The target, a CARD domain-containing protein from catfish (Siluroidei): MAQELLKARLGLIEGVSDGLLKDLTDCLRNTNPPVINAREANEILQAHAVTQDRTGKLVDMVRNKGDQASFIMIAILEKRDNLLARELGLLTDSLEEARLSRLDLKSTQVECETNKEVDFGL

The starting binder, an 86-residue helical minibinder: MSLLEEVEMLYAELQEYADKDKEKALRLAIELIDKVEELMEELEKIEEEAKGNPKKEKEIKKLMQNVESYGINAAWIFMKIKRAMQ

A model of the two together, with the target as the first chain:
Amino acid sequence: MAQELLKARLGLIEGVSDGLLKDLTDCLRNTNPPVINAREANEILQAHAVTQDRTGKLVDMVRNKGDQASFIMIAILEKRDNLLARELGLLTDSLEEARLSRLDLKSTQVECETNKEVDFGL
Amino acid sequence: MSLLEEVEMLYAELQEYADKDKEKALRLAIELIDKVEELMEELEKIEEEAKGNPKKEKEIKKLMQNVESYGINAAWIFMKIKRAMQ
């Protein structure tokens, strides 16, 4: 996943707005565990630099943290700006693969699961 | 048990079984992704109710970002297991 971020670096620099950059940075700080810490987030958000330079910095930070960190950023980007993610080929096939596997598992599991025969709700 | 408690328990179980039983871990990852989606739907209702209260808006936004990460990490573990099984 880090390699995918590297390949997309220029496209991210050109395509990420200031608002999206803030949103991505906030998200990456608030993951469990955090991808970036408060100091790193402040470096991105409070730097005296244009959005393009700050975006490049964020991409480089996340890449240098490895493949899991890069996967998390791509997954967040895909949710926050699906069009940009698609244009740059930044897709987390694992989420879609997990959803497709869910359909297969639900086909076989449904008859085994539950009979909530009684509903004492309102 | 609340949906948040269910998400937290599923994540703990997923981490426990990721190296012990790969087929169970795949099922736990999918169950966790489904539960995260369910919880996020509830949190969206709370987010709507928090409009106009900046303190509550910040609190719910942070919780939603944290909850999202459980789903993303479940997908990461799922992918790693699937690739290891090739």

Binder helix 3 lies across a hydrophobic patch around target F71, I72 and A75, flanked by the target's N30 to N32 stretch and its basic K79 and R80. Helix 2 initially meets target R99, R102 and K106. Every structure and outcome here is a computed prediction, not a lab measurement. Mutations are always in the binder, and each variant is made from and compared with the reference, the best design so far.

## Variant 1

For binding, R27K/Q65L/N73K is predicted to be strongly detrimental. Leucine at 65 cannot make glutamine's hydrogen bond to target N30, and it leaves target C27. Lysine at 73 still reaches the target N32 backbone but loses target Q68. Position 27 was peripheral, so the helix 3 mutations are the likelier causes.

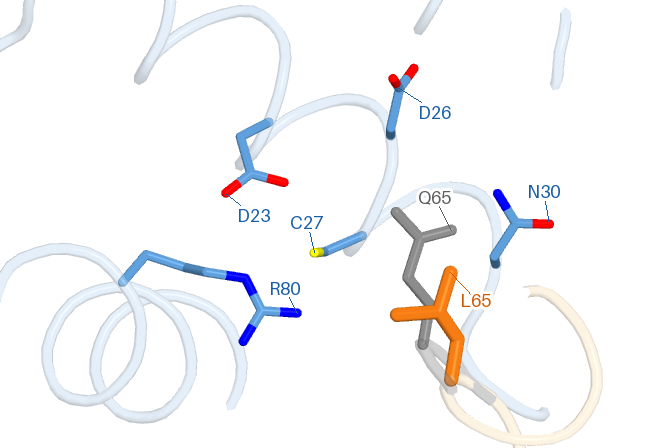
Q65L beside target C27 and N30, with the old side chain gray, the new one orange and target residues blue. These views use one predicted model apiece and draw its polar contacts as dashes; the text goes by what most predictions agree on, which may be fewer bonds.

## Variant 2

E37D disfavors binding in the model. The shorter acid keeps its salt bridge to target R99 but not to R102, suggesting that reach matters in this pose.

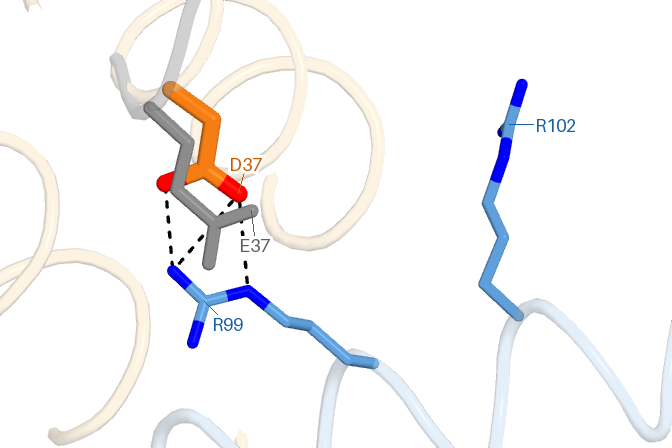
E37D with target R99 and R102.

## Variant 3

The predicted outcome of Y11F/Q65E/E68D is a loss of binding. Binder E65 retains glutamine's contacts and pairs with target R80, while the shortened D68 switches from R80 to target K79. Binder F11 gives up a faint contact with target N32. These contacts don't clearly explain the loss.

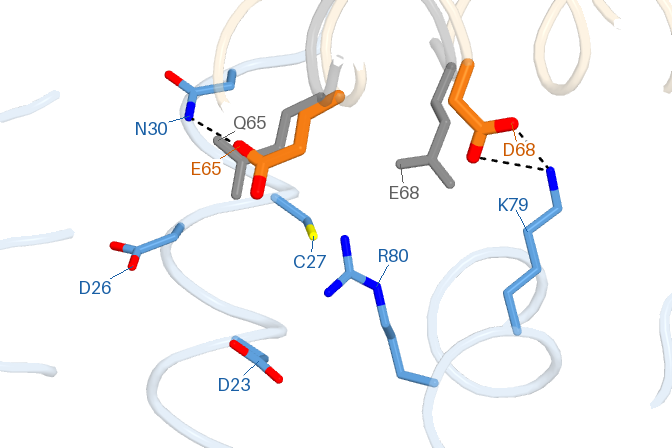
Q65E/E68D near target N30, K79 and R80.

## Variant 4

E37S/S69L/N73E is computed to be strongly detrimental. Serine at 37 drops the salt bridges to target R99 and R102, leucine at 69 trades a hydrogen bond to the target N32 backbone for packing, and glutamate at 73 loses target Q68. The binder repositions, taking its I72 off target F71.

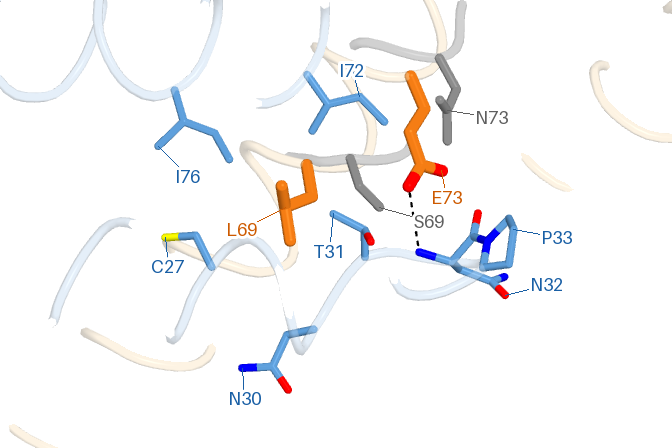
S69L/N73E near target T31, N32 and I76.

## Variant 5

Q65Y is predicted to favor binding. Tyrosine gives up the hydrogen bond to target N30, but its ring lies along target D26, C27 and N30, and its hydroxyl reaches target D23. Broader coverage with a polar tip probably explains the gain. This becomes the reference.

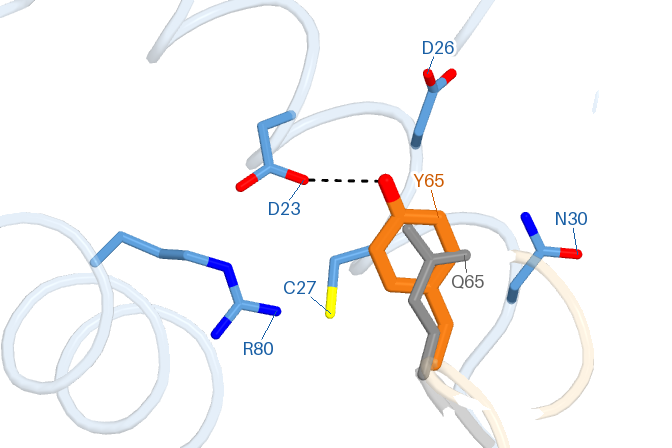
Q65Y with target D23, D26, C27 and N30.

## Variant 6

The modelled outcome of Q15Y/I33R/A75K is a gain in binding. Binder K75 keeps alanine's contact with target F71, adds F120, and bonds to target T92 and D93. Lysine seems well suited here, with a greasy stem for the rings and a charged tip for the acid. Binder R33, replacing a loosely engaged isoleucine, meets target F120 and hydrogen-bonds to the D119 backbone, while binder Y15 just grazes target Q68.

The binder settles differently, releasing target R102 and gaining a hydrogen bond from its Y11 to the target N32 backbone. No mutation can take sole credit, and all three enter the reference.

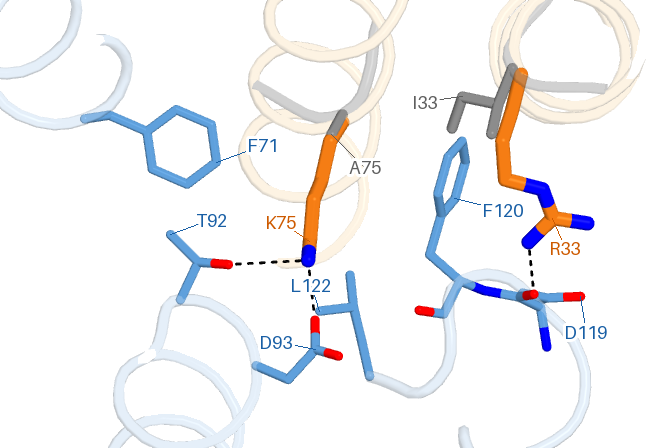
A75K/I33R with target T92, D93, D119 and F120, the old binder overlaid on the new pose.

## Variant 7

Y15K/R33E/K75H is predicted to be detrimental. Binder K15 and E33 make no lasting contact, and glutamate is a poor chemical match near target D119. Histidine at 75 keeps target F71 and a hydrogen bond to D93, but loses the salt bridge, T92 and F120.

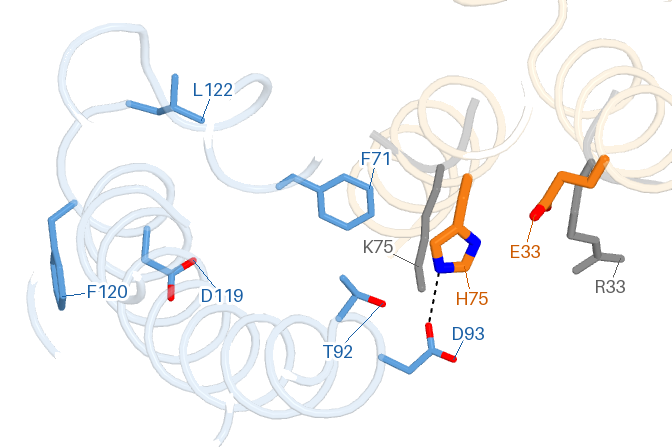
K75H/R33E near target D93, D119 and F120.

## Variant 8

L28N has a neutral influence on predicted binding. Neither side chain at this helix 2 position engages the target, and the reference stays.

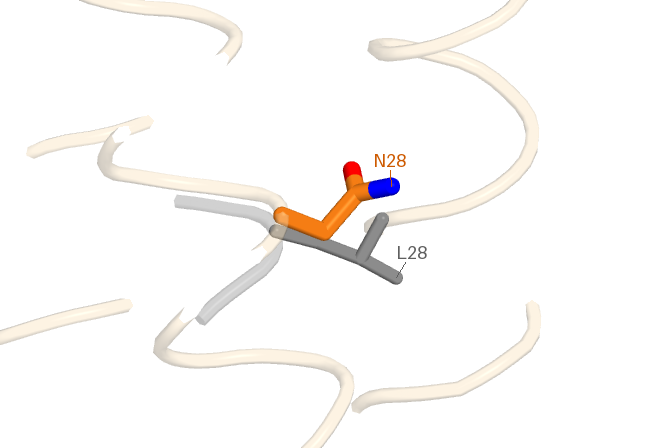
L28N, with no target residue close enough to draw.

## Variant 9

The computed outcome of R33N/M79L/K82E is a loss of binding. Asparagine at 33 lacks arginine's hold on target D119 and F120. Leucine at 79 keeps target F71 but misses methionine's other neighbors, E96 and L122. Binder E82 only brushes target R99, and in the altered pose binder R83 parts from target E96.

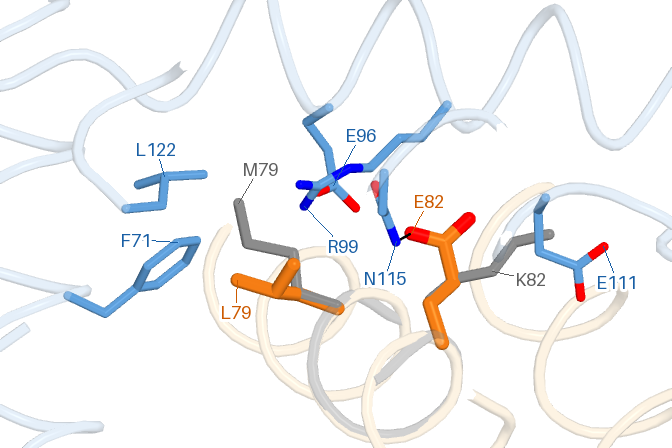
M79L/K82E near target F71, E96 and R99, the old binder overlaid on the new pose.

## Variant 10

For predicted binding, E37A is neutral. Shortening this residue hurt in variant 2, but in the current pose it has no target partner, so a position's value appears to depend on the pose. The reference keeps E37.

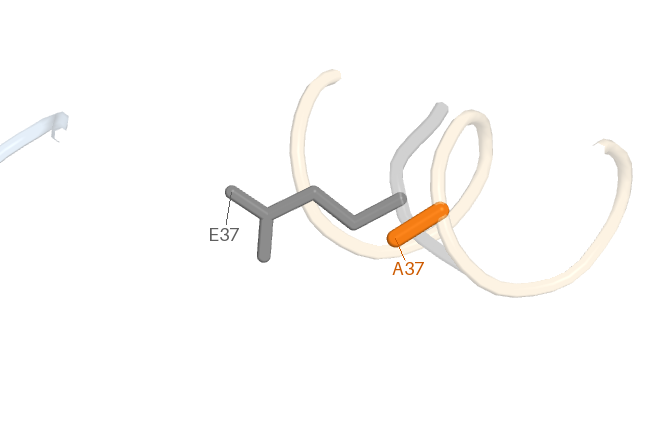
E37A, with no target residue near enough to show.

## Variant 11

E68A/N73Q/R83Y strongly disfavors binding in the model. Alanine at 68 removes the salt bridges to target K79 and R80, and tyrosine at 83 exchanges the one to target E96 for contact with L103. The binder also moves. Even the conservative glutamine at 73 loses target Q68, as lysine and glutamate did, though none was tested alone.

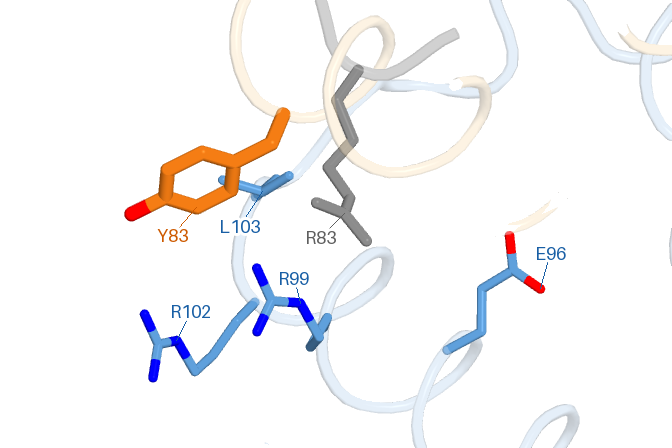
R83Y near target E96, R99 and L103.

## Variant 12

The predicted outcome of I72V/F78Y/M79V is a large loss of binding. Both valines lose target F71, and tyrosine at 78 keeps target F120 but leaves D119 and L122. Smaller side chains probably underfill the hydrophobic center.

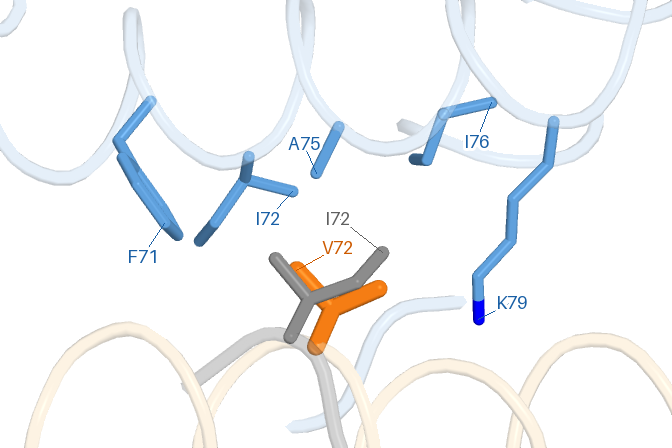
I72V facing target F71, I72 and A75.

## Variant 13

W76Q/F78E/R83Q is computed to be strongly detrimental. The model cannot place this binder reliably, so its new contacts are unknown. In the reference, W76 covers target D67, Q68 and F71, F78 lies against target F120 and L122, and R83 pairs with target E96. Replacing both aromatics with polar groups plausibly removes much of the anchoring surface.

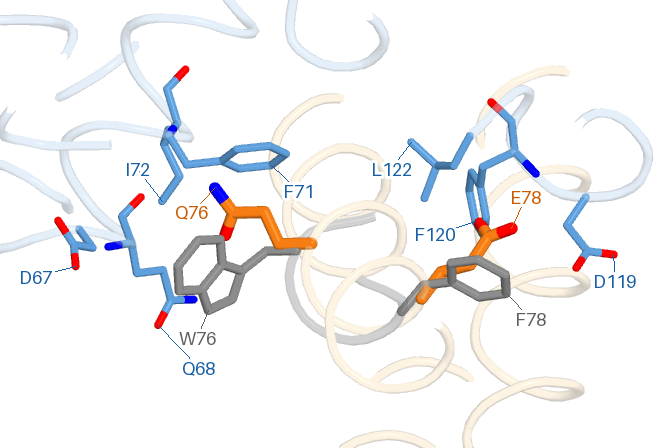
W76Q/F78E laid onto the reference pose, near target Q68, F71 and F120.

## Variant 14

A29E/K62E/Y70R is predicted to disfavor binding strongly. Binder Y70 stacked against and hydrogen-bonded to target N32, K62 touched target N30, and A29 skimmed target F120. None of the replacements holds a contact. As the binder moves, its Y11 and N66 also lose their bonds to the N30 to N32 stretch, which suggests a cooperative network.

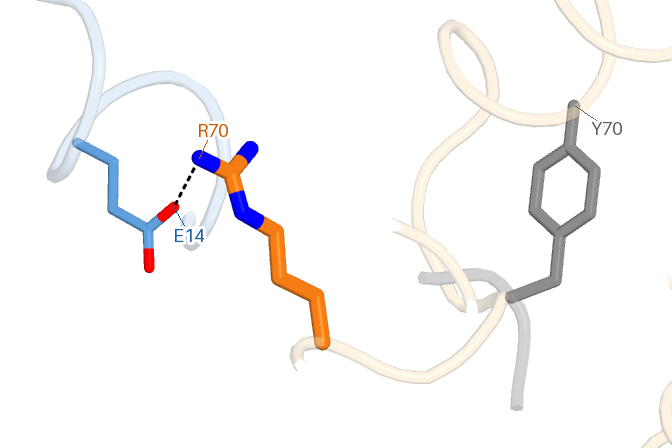
Y70R with target E14, the old binder overlaid on the new pose.

## Variant 15

The modelled outcome of I30L/Y65V/K75E is a loss of binding. Valine at 65 falls short of target D23 and D26. Glutamate at 75 retains only target F71, and would be expected to repel target D93. Leucine at 30 loses target D119, and the pose changes.

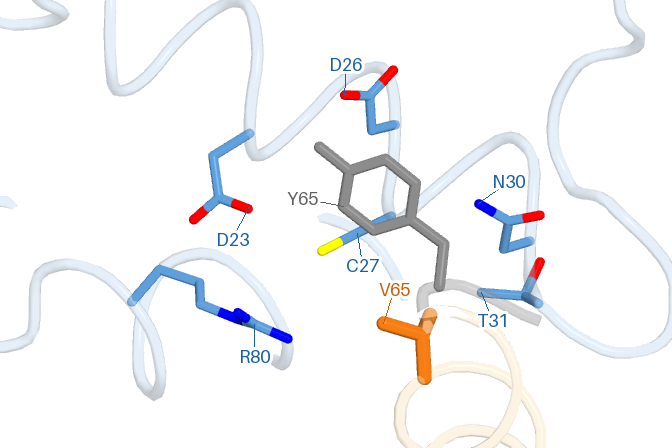
Y65V near target D23, D26, C27 and N30.

## Variant 16

E37A/N66E/K82R is predicted to be beneficial. Binder E66 swaps asparagine's backbone contacts at target N30 for packing and a hydrogen bond at target N32. Binder R82 forms a salt bridge to target E117, which lysine did not, perhaps through its longer reach. E37A was neutral alone and still touches nothing, so the gain likely comes from one or both of the others. All three join the reference.

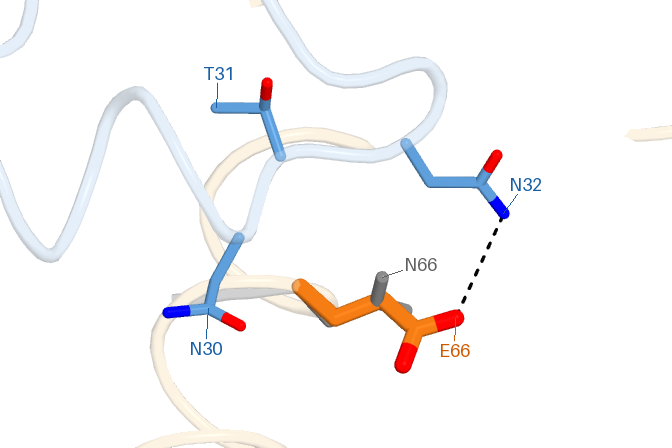
N66E beside target N30, T31 and N32.

## Variant 17

I72A strongly disfavors computed binding. The binder's isoleucine nestles among target F71, I72, A75, I76 and L122, a pocket that alanine can only skim. Binder E68 also loses target K79. As a lone mutation, this is direct evidence that the model wants hydrophobic bulk here.

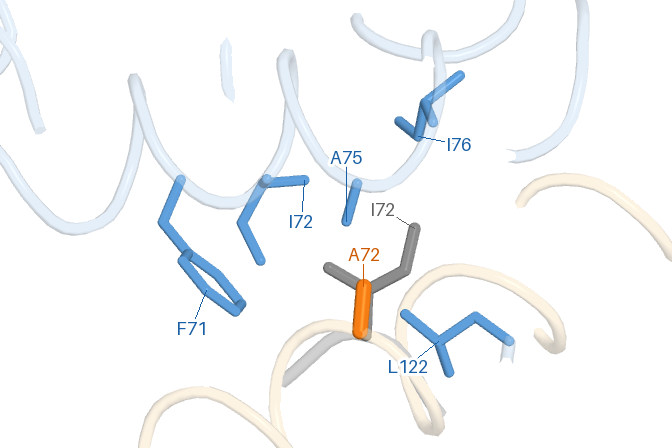
I72A among target F71, I72, A75, I76 and L122.

## Variant 18

The predicted outcome of Y15F/R33Y/R83M is a loss of binding. None of the new side chains stays engaged, and the binder shifts. Gone are R33's contacts with target D119 and F120, R83's salt bridge to target E96, and Y15's light touch on target Q68.

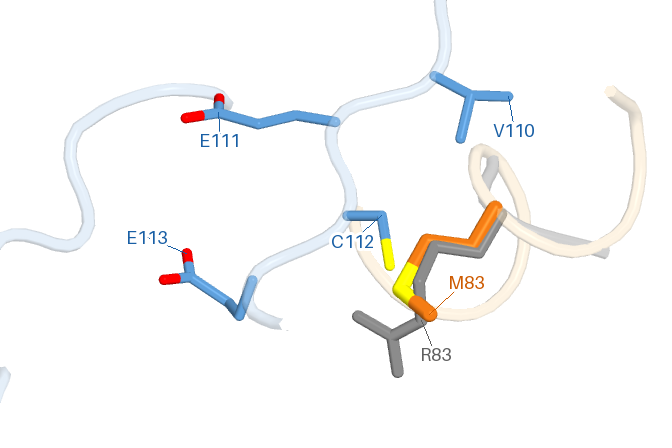
R83M with target V110 to E113, the old binder overlaid on the new pose.

## What this target wants

The best design is variant 16, carrying Q15Y/I33R/E37A/Q65Y/N66E/A75K/K82R. It is predicted to bind far better than the start, with a confidently modelled interface.

Final sequence: MSLLEEVEMLYAELYEYADKDKEKALRLAIELRDKVAELMEELEKIEEEAKGNPKKEKEIKKLMYEVESYGINAKWIFMKIRRAMQ

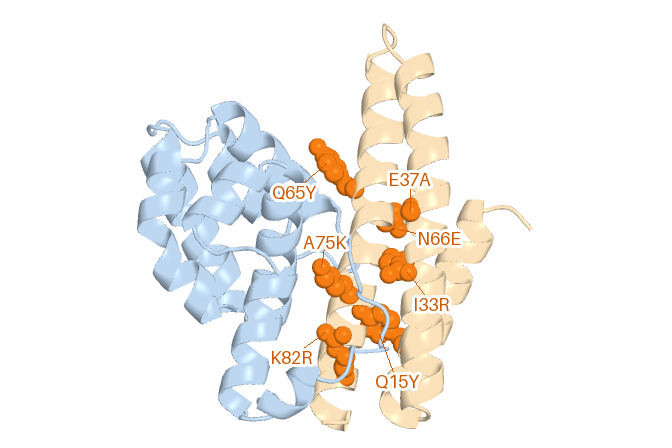
The final complex, with the target pale blue, the binder pale orange and the mutated side chains as orange spheres.

The predictions favor a well-filled hydrophobic center on helix 3, with binder I72, W76 and M79 around target F71 and binder F78 against target F120. At one edge they favor tyrosine at 65, reaching target D23, and hydrogen bonds from binder Y11, S69, E66 and Y70 to target N32 and from binder N73 to target Q68.

Charges do best when matched locally: binder E68 with target K79 and R80, and binder K75, R82 and R83 with target D93, E117 and E96. Arginine is also preferred at 33, beside target D119 and F120.

The predictions argue against shrinking or polarizing the center, placing acids at 33 or 75, and replacing N73 or Y70. Binder positions 28 and, in the final pose, 37 look tolerant. Among the favored residues, only Y65 and I72 were tested by single mutations, so the other preferences are inferred from contacts and grouped changes.